Minibinder design against a Parapedobacter nucleoside deaminase

Target, nucleoside deaminase from Parapedobacter: MTASPENHHIHLQRCIDLAKQALDEGNDPFGSLLLSAEGEVLFEDYNHTVNGNKMLHPELAIAQWAVENMTEEERATAVVYTSGEHCAMCSAAHAWVGLGKIVYATSAKQLGKWMSEFNAEPPPIRLLGIKDIAPAIETEGPFEEFAEEIRELHKNNMEPRNRENPDL

Starting minibinder: QPLPTAAQVEQRIEAVKQEQDRVRQRLLRVMASGLPDAPARARRLQQRFLRLQQQIARLFSQLHKARKRDRAAAQ

Modelled complex:
């Protein structure tokens, strides 16, 4: 199913389901997928940070998979769907490997607002938007219809987990 | 002898995901056990979890190739 506006809800819902799986496994609730120009899901992943490697983001895994498996032209015409806007690390990786459009359900600005509402500890990096890092990346988002569902995932992650987990 | 179909690769992805979930559940039980060897057991289970994740990524590569073969055959 191609990356047209009428199909965004299907792909974004899959990203949210992956984010729920991440949360169920004790990770931060983020999920992403890679769509070909022909509308095939080529790769999908979710956040795997529970065991201490805070770099295990689905968007980074997508960029690494894409450079290993796709031609430059295939990457440039692919679309990445994600439950949350790429952070600075992932935005840079996306740009360096020449991936195409990003469609995100919720923005970094929304996440920052929710972290403040939940009294979460601030992250070690600024919550910049994708275009603050890589202005040439075409983006589409946020989509208000997903905001409350994703906010609840972050609430469940941050409010019960304001204390550090000592072990994995 | 024959190369796997896209459907067969998709089935393998689901099977590996199910095995990965079983490893995760064992990891959680080991972490909750409080036994003196729990940290070493947890580390081995986490390594297995990560190897299965890498296998899933390779299976997505195989799926991509299988789908390209199917498109070429249909032309």
């Amino acid at each position: 199913m191609t990356a047209s506006p009428e199909n965004h809800h299907i792909h974004l819902q899959r990203c949210i389901d992956l984010a729920k799986q991440a949360l169920d496994e004790g990770n931060d609730p983020f999920g992403s997928l890679l769509l070909s120009a022909e509308g095939e899901v080529l790769f999908e992943d979710y956040n795997h940070t529970v065991n201490g490697n805070k770099m295990l983001h689905p968007e980074l895994a997508i960029a690494q998979w894409a450079v290993e498996n796709m031609t430059e032209e295939e990457r440039a015409t692919a679309v990445v769907y994600t439950s949350g806007e790429h952070c600075a690390m992932c935005s840079a990786a996306h740009a360096w490997v020449g991936l195409g459009k990003i469609v995100y359900a919720t923005s970094a600005k929304q996440l920052g607002k929710w972290m403040s509402e939940f009294n979460a500890e601030p992250p070690p990096i600024r919550l910049l938007g994708i275009k603050d890092i890589a202005p040439a990346i075409e983006t589409e988002g946020p989509f208000e219809e997903f905001a409350e569902e994703i906010r609840e995932l972050h609430k469940n992650n941050m409010e019960p987990r304001n204390r550090e987990n000592p072990d994995l | 002898q024959p190369l796997p179909t896209a459907a067969q690769v998709e089935q393998r992805i689901e099977a590996v995901k199910q095995e990965q979930d079983r490893v995760r559940q064992r990891l959680l039980r080991v972490m909750a056990s409080g036994l003196p060897d729990a940290p070493a057991r947890a580390r081995r289970l986490q390594q297995r979890f990560l190897r299965l994740q890498q296998q899933i990524a390779r299976l997505f590569s195989q799926l991509h190739k299988a789908r390209k073969r199917d498109r070429a055959a249909a032309q």

Every structure and outcome described here is computed, and none is measured.

Round 1. Predicted binding under A57L and F60N is severely impaired. In the starting binder's second helix, A57 rests against target F43 and makes a backbone hydrogen bond to W65, while F60 lies across target F43, E44 and W65. The variant has no reliable bound structure. A small polar asparagine may cover this aromatic patch poorly, but the effects of the two substitutions cannot be separated. The starting design remains the running best.

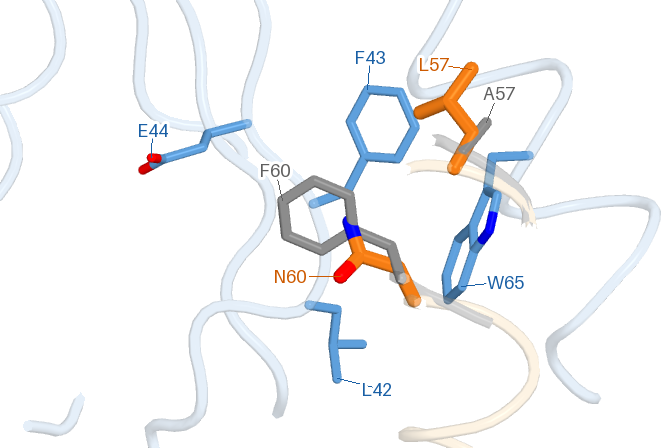
F60N and A57L beside target L42, F43, E44 and W65, with old side chains in gray, new ones in orange and target residues in blue. Here and below, any dashes link polar atoms that lie close in one sampled model; the text follows the consensus of the predictions, so the two can differ.

Round 2. The Q53T and K68Y variant is predicted to underperform the running best by a wide margin. Both positions are on the second helix, where Q53 hydrogen-bonds to target H48 and K68 forms a salt bridge with target E74. The variant cannot be placed on the target with confidence. Threonine has less reach than glutamine and tyrosine lacks lysine's charge, so either could be responsible.

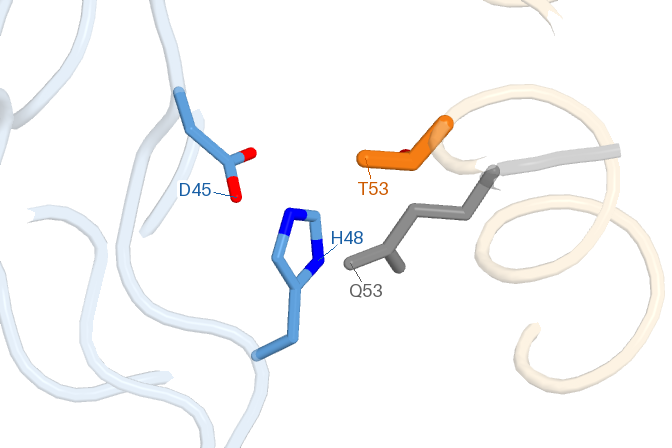
Q53T with target D45 and H48.

Round 3. The A42P mutant is expected to bind less avidly than the running best. Neither residue at this second-helix position makes a lasting contact with the target. The likely cause is internal: proline lacks the backbone hydrogen that a helix needs and may distort the segment leading into the binding face.

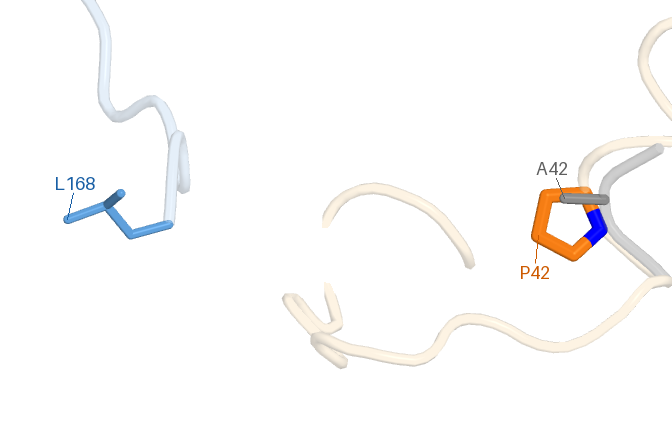
A42P with target L168.

Round 4. In terms of predicted binding, Q46S with R67V is a large step backward. Near opposite ends of the second helix, Q46 hydrogen-bonds to target N51, and R67 leans on target E40 while hydrogen-bonding to the backbone of V41. No dependable pose emerges for the variant. Both replacements are shorter and may fail to reach these target loops.

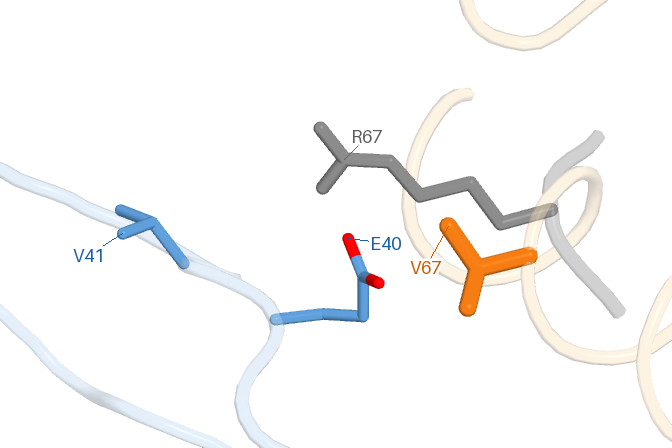
R67V with target E40 and V41.

Round 5. After Q46H and R67Y, the binder is predicted to bind more loosely. H46 keeps the hydrogen bond to target N51. Y67 lies against target E40 and L42 but gives up the bond to the V41 backbone. Binder F60 also gains contact with target L42, and binder R71 gains a salt bridge to target E38, yet these do not compensate. The lost backbone bond is a plausible cost, though histidine may contribute too.

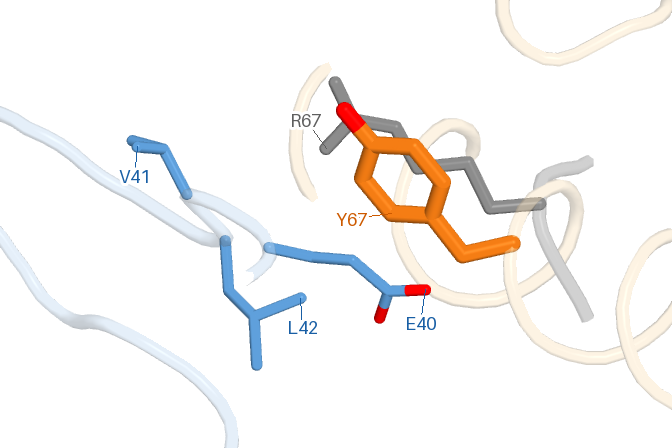
R67Y with target E40, V41 and L42.

Round 6. Modelled binding under K17M and R24L is sharply impaired. On the first helix, K17 forms a salt bridge with target E44 despite sitting near the positive target R14, and R24 forms another with target E25. The variant's placement is uncertain. Removing both positive charges probably leaves this helix with little to hold it against the acidic surface.

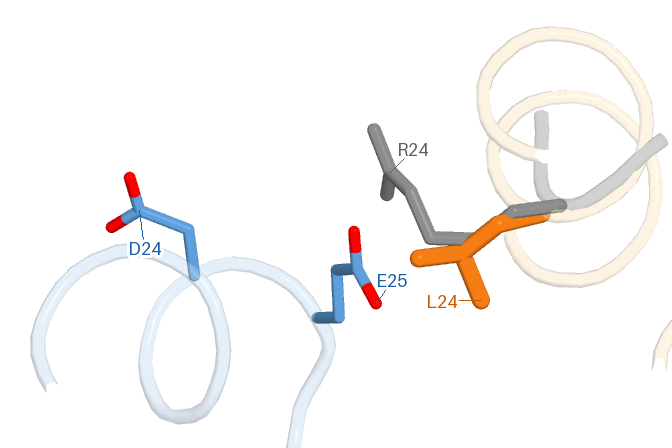
R24L with target D24 and E25.

Round 7. The A57K variant is predicted to outperform the running best. Alanine touches target F43 and makes a backbone hydrogen bond to W65, whereas lysine drops that bond and lies against both rings. Binder H64 gains contact with target N69, while binder R24 loses its salt bridge to target E25. Lysine's long hydrocarbon stem probably covers the aromatic patch better, and its charge may suit the acidic surroundings, although it forms no salt bridge. A57K is carried forward into the new running best.

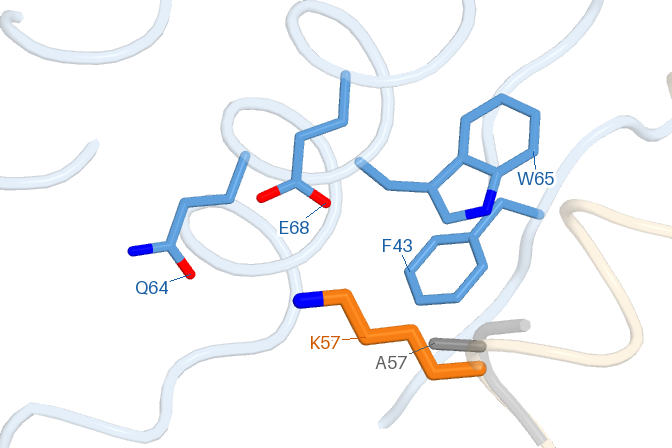
A57K with target F43, Q64, W65 and E68.

Round 8. The L28Y mutant is expected to bind far less avidly than the running best. L28, on the first helix, has no persistent target contact, while tyrosine adds a hydrogen bond to the backbone of target D24. The contacts do not explain the loss, and an added hydrogen bond is evidently no guarantee of a better prediction.

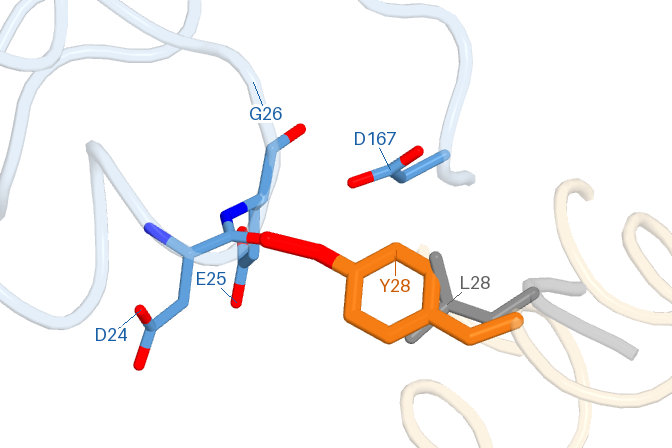
L28Y with target D24, E25, G26 and D167.

Round 9. For predicted binding, K57E is a major step backward. Glutamate still touches target F43, but trades lysine's packing against W65 for a backbone hydrogen bond and brings a negative charge close to target D45. Binder Q53 also loses its hydrogen bond to target H48. Charge repulsion is a likely cause, consistent with lysine being favored over both alanine and glutamate here.

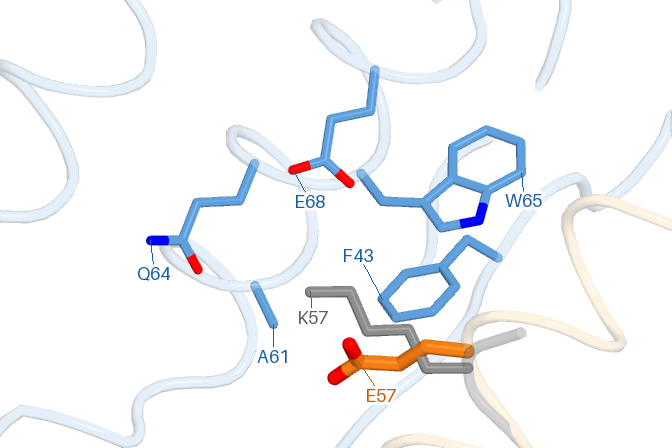
K57E with target F43, A61, Q64, W65 and E68.

Round 10. After L50Y and R67K, the modelled binder holds on much more loosely. L50, on the second helix, only grazes target N51, and tyrosine finds no stable contact. K67 still touches target E40 but loses arginine's salt bridge to it and the hydrogen bond to the V41 backbone. Among smaller rearrangements, binder H64 loses contact with target N69. Arginine's branched tip may serve both partners in a way lysine cannot, but L50Y could share the blame.

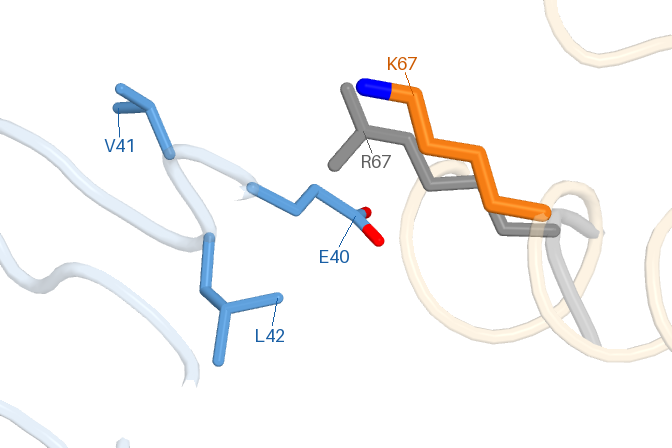
R67K with target E40, V41 and L42.

Round 11. Predicted binding under F60L is essentially preserved. Leucine keeps contact with target F43 and W65 but no longer reaches E44, and the pose shifts. Binder L27 and M31 now meet target E25, and binder L28 meets target D24. Meanwhile, binder K17 moves away from target R14 and E44, and binder Q53 loses its hydrogen bond to target H48. These gains and losses appear to balance, suggesting that position 60 need not be aromatic. The running best keeps F60.

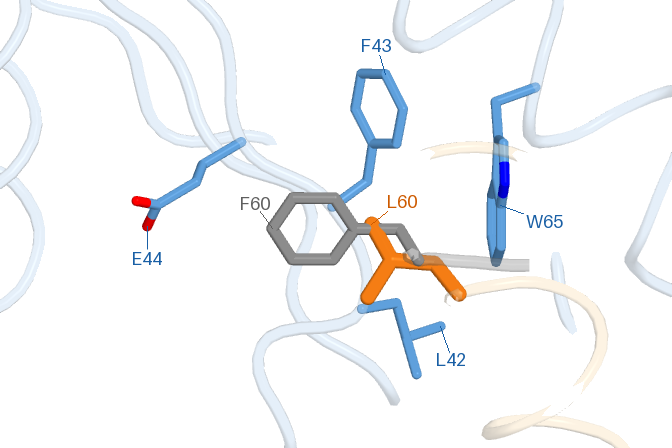
F60L with target L42, F43, E44 and W65.

Round 12. The K17M variant is predicted to fall far short of the running best, and it has no trustworthy bound pose. Methionine is similar to lysine in length but uncharged, so it removes both the possible repulsion from target R14 and the salt bridge to target E44. The salt bridge seems to matter more. This substitution alone could account for the loss in round 6, leaving the effect of R24L unresolved.

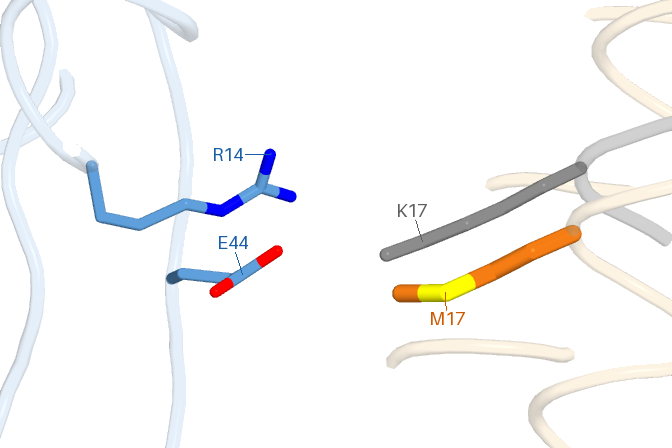
K17M with target R14 and E44.

Round 13. The Q53E and K68Y mutant is expected to bind much less avidly than the running best, in which Q53 hydrogen-bonds to target D45 and H48 and K68 pairs with target E74. The variant settles into no convincing pose. Glutamate would put a negative charge beside target D45, and tyrosine forfeits the salt bridge. Because K68Y also appears in round 2, neither round isolates position 53.

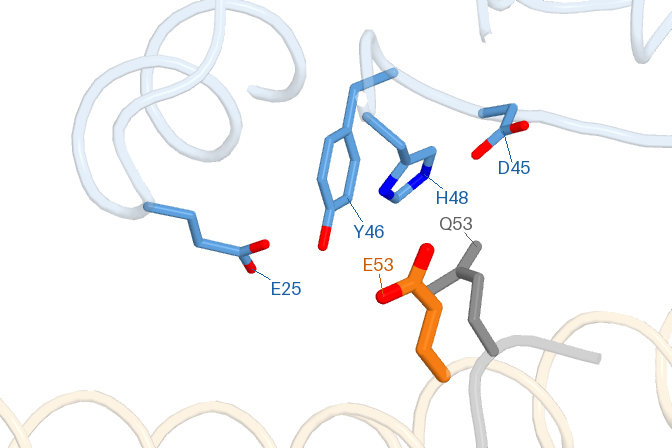
Q53E with target E25, D45, Y46 and H48.

Round 14. In terms of predicted binding, R71H is a step backward. R71, late in the second helix, forms a salt bridge with target E40, while histidine makes no consistent contact. Being shorter and mostly neutral, it probably lacks both the reach and the charge for this pairing.

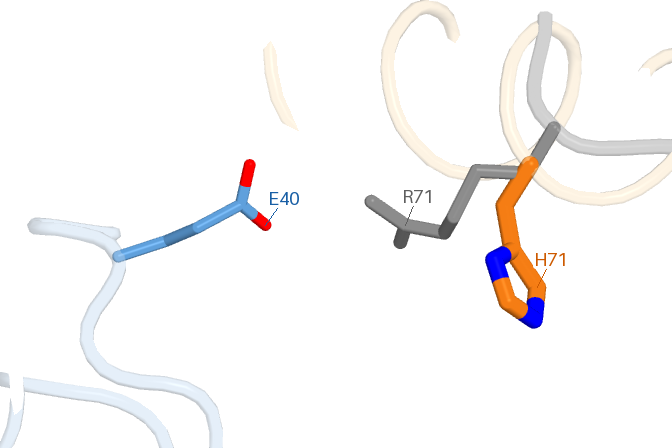
R71H with target E40.

Round 15. After K17R and L28I, the binder is predicted to bind much more tightly. R17 keeps the salt bridge to target E44 and remains near target R14, while I28 just brushes target D24, where leucine has no lasting contact. Binder R24 regains its salt bridge to target E25 and settles against target Q21 and D24, although binder Q53 loses its hydrogen bond to target H48. The first helix appears better seated, but neither substitution can be credited alone. Both are carried forward into the new running best.

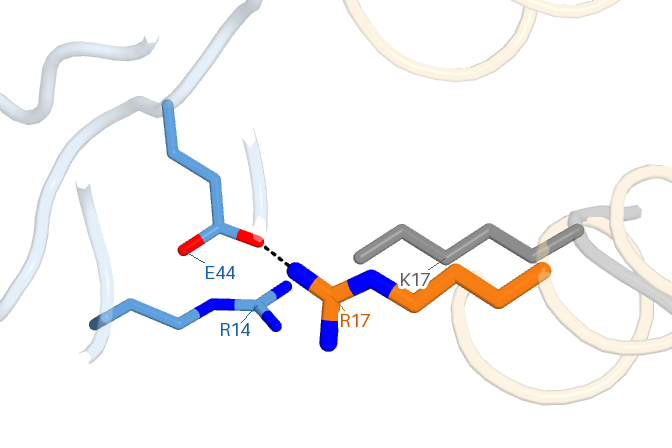
K17R with target R14 and E44.

Round 16. Computed binding under E19R is about unchanged. Neither side chain at this first-helix position engages the target, which probably explains why reversing the charge makes so little difference. The running best keeps E19.

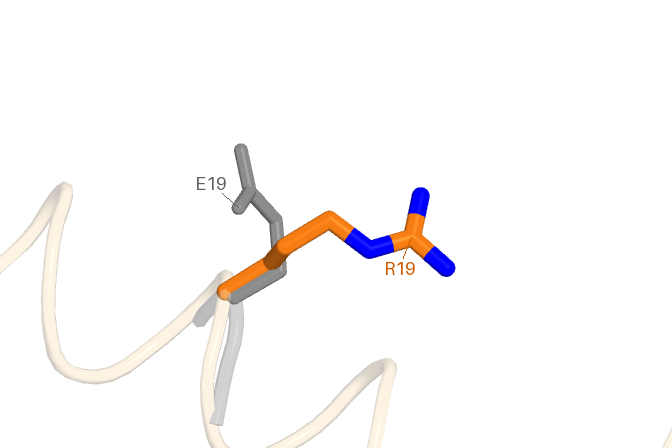
E19R, with no target residue close enough to be drawn.

The best design overall comes from round 15 and carries K17R, L28I and A57K. It has a confidently modelled interface and is predicted to bind far better than the start.

Final minibinder: QPLPTAAQVEQRIEAVRQEQDRVRQRLIRVMASGLPDAPARARRLQQRFLRLQQQIKRLFSQLHKARKRDRAAAQ

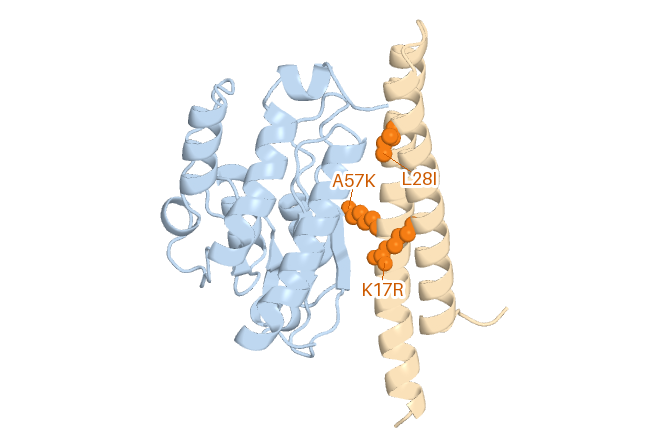
The whole final complex, with the target in pale blue, the binder in pale orange and the side chains that differ from the start as orange spheres.

The predictions favor a binder that covers the target's F43 and W65 patch and meets the surrounding acidic residues with long, positive side chains. At the patch, they favor lysine at binder position 57 and a hydrophobic residue at 60, either phenylalanine or leucine. Binder S61 and H64 add contacts with target W65 and N69.

Around this core, the clearest preferences are a positive residue at binder position 17 for target E44 and arginine at 71 for target E40. The best design also pairs binder R24 with target E25, R67 with target E40 and the V41 backbone, and K68 with target E74. Its Q46 and Q53 supply neutral polar contacts to target N51 and D45, respectively. These five positions are changed only in pairs, so their individual importance is less certain.

The predictions argue against methionine at binder position 17, tyrosine at 28, proline at 42, glutamate at 57 and histidine at 71. Positive charge appears to help where it faces the target, and brings no predicted gain at position 19, which makes no steady contact.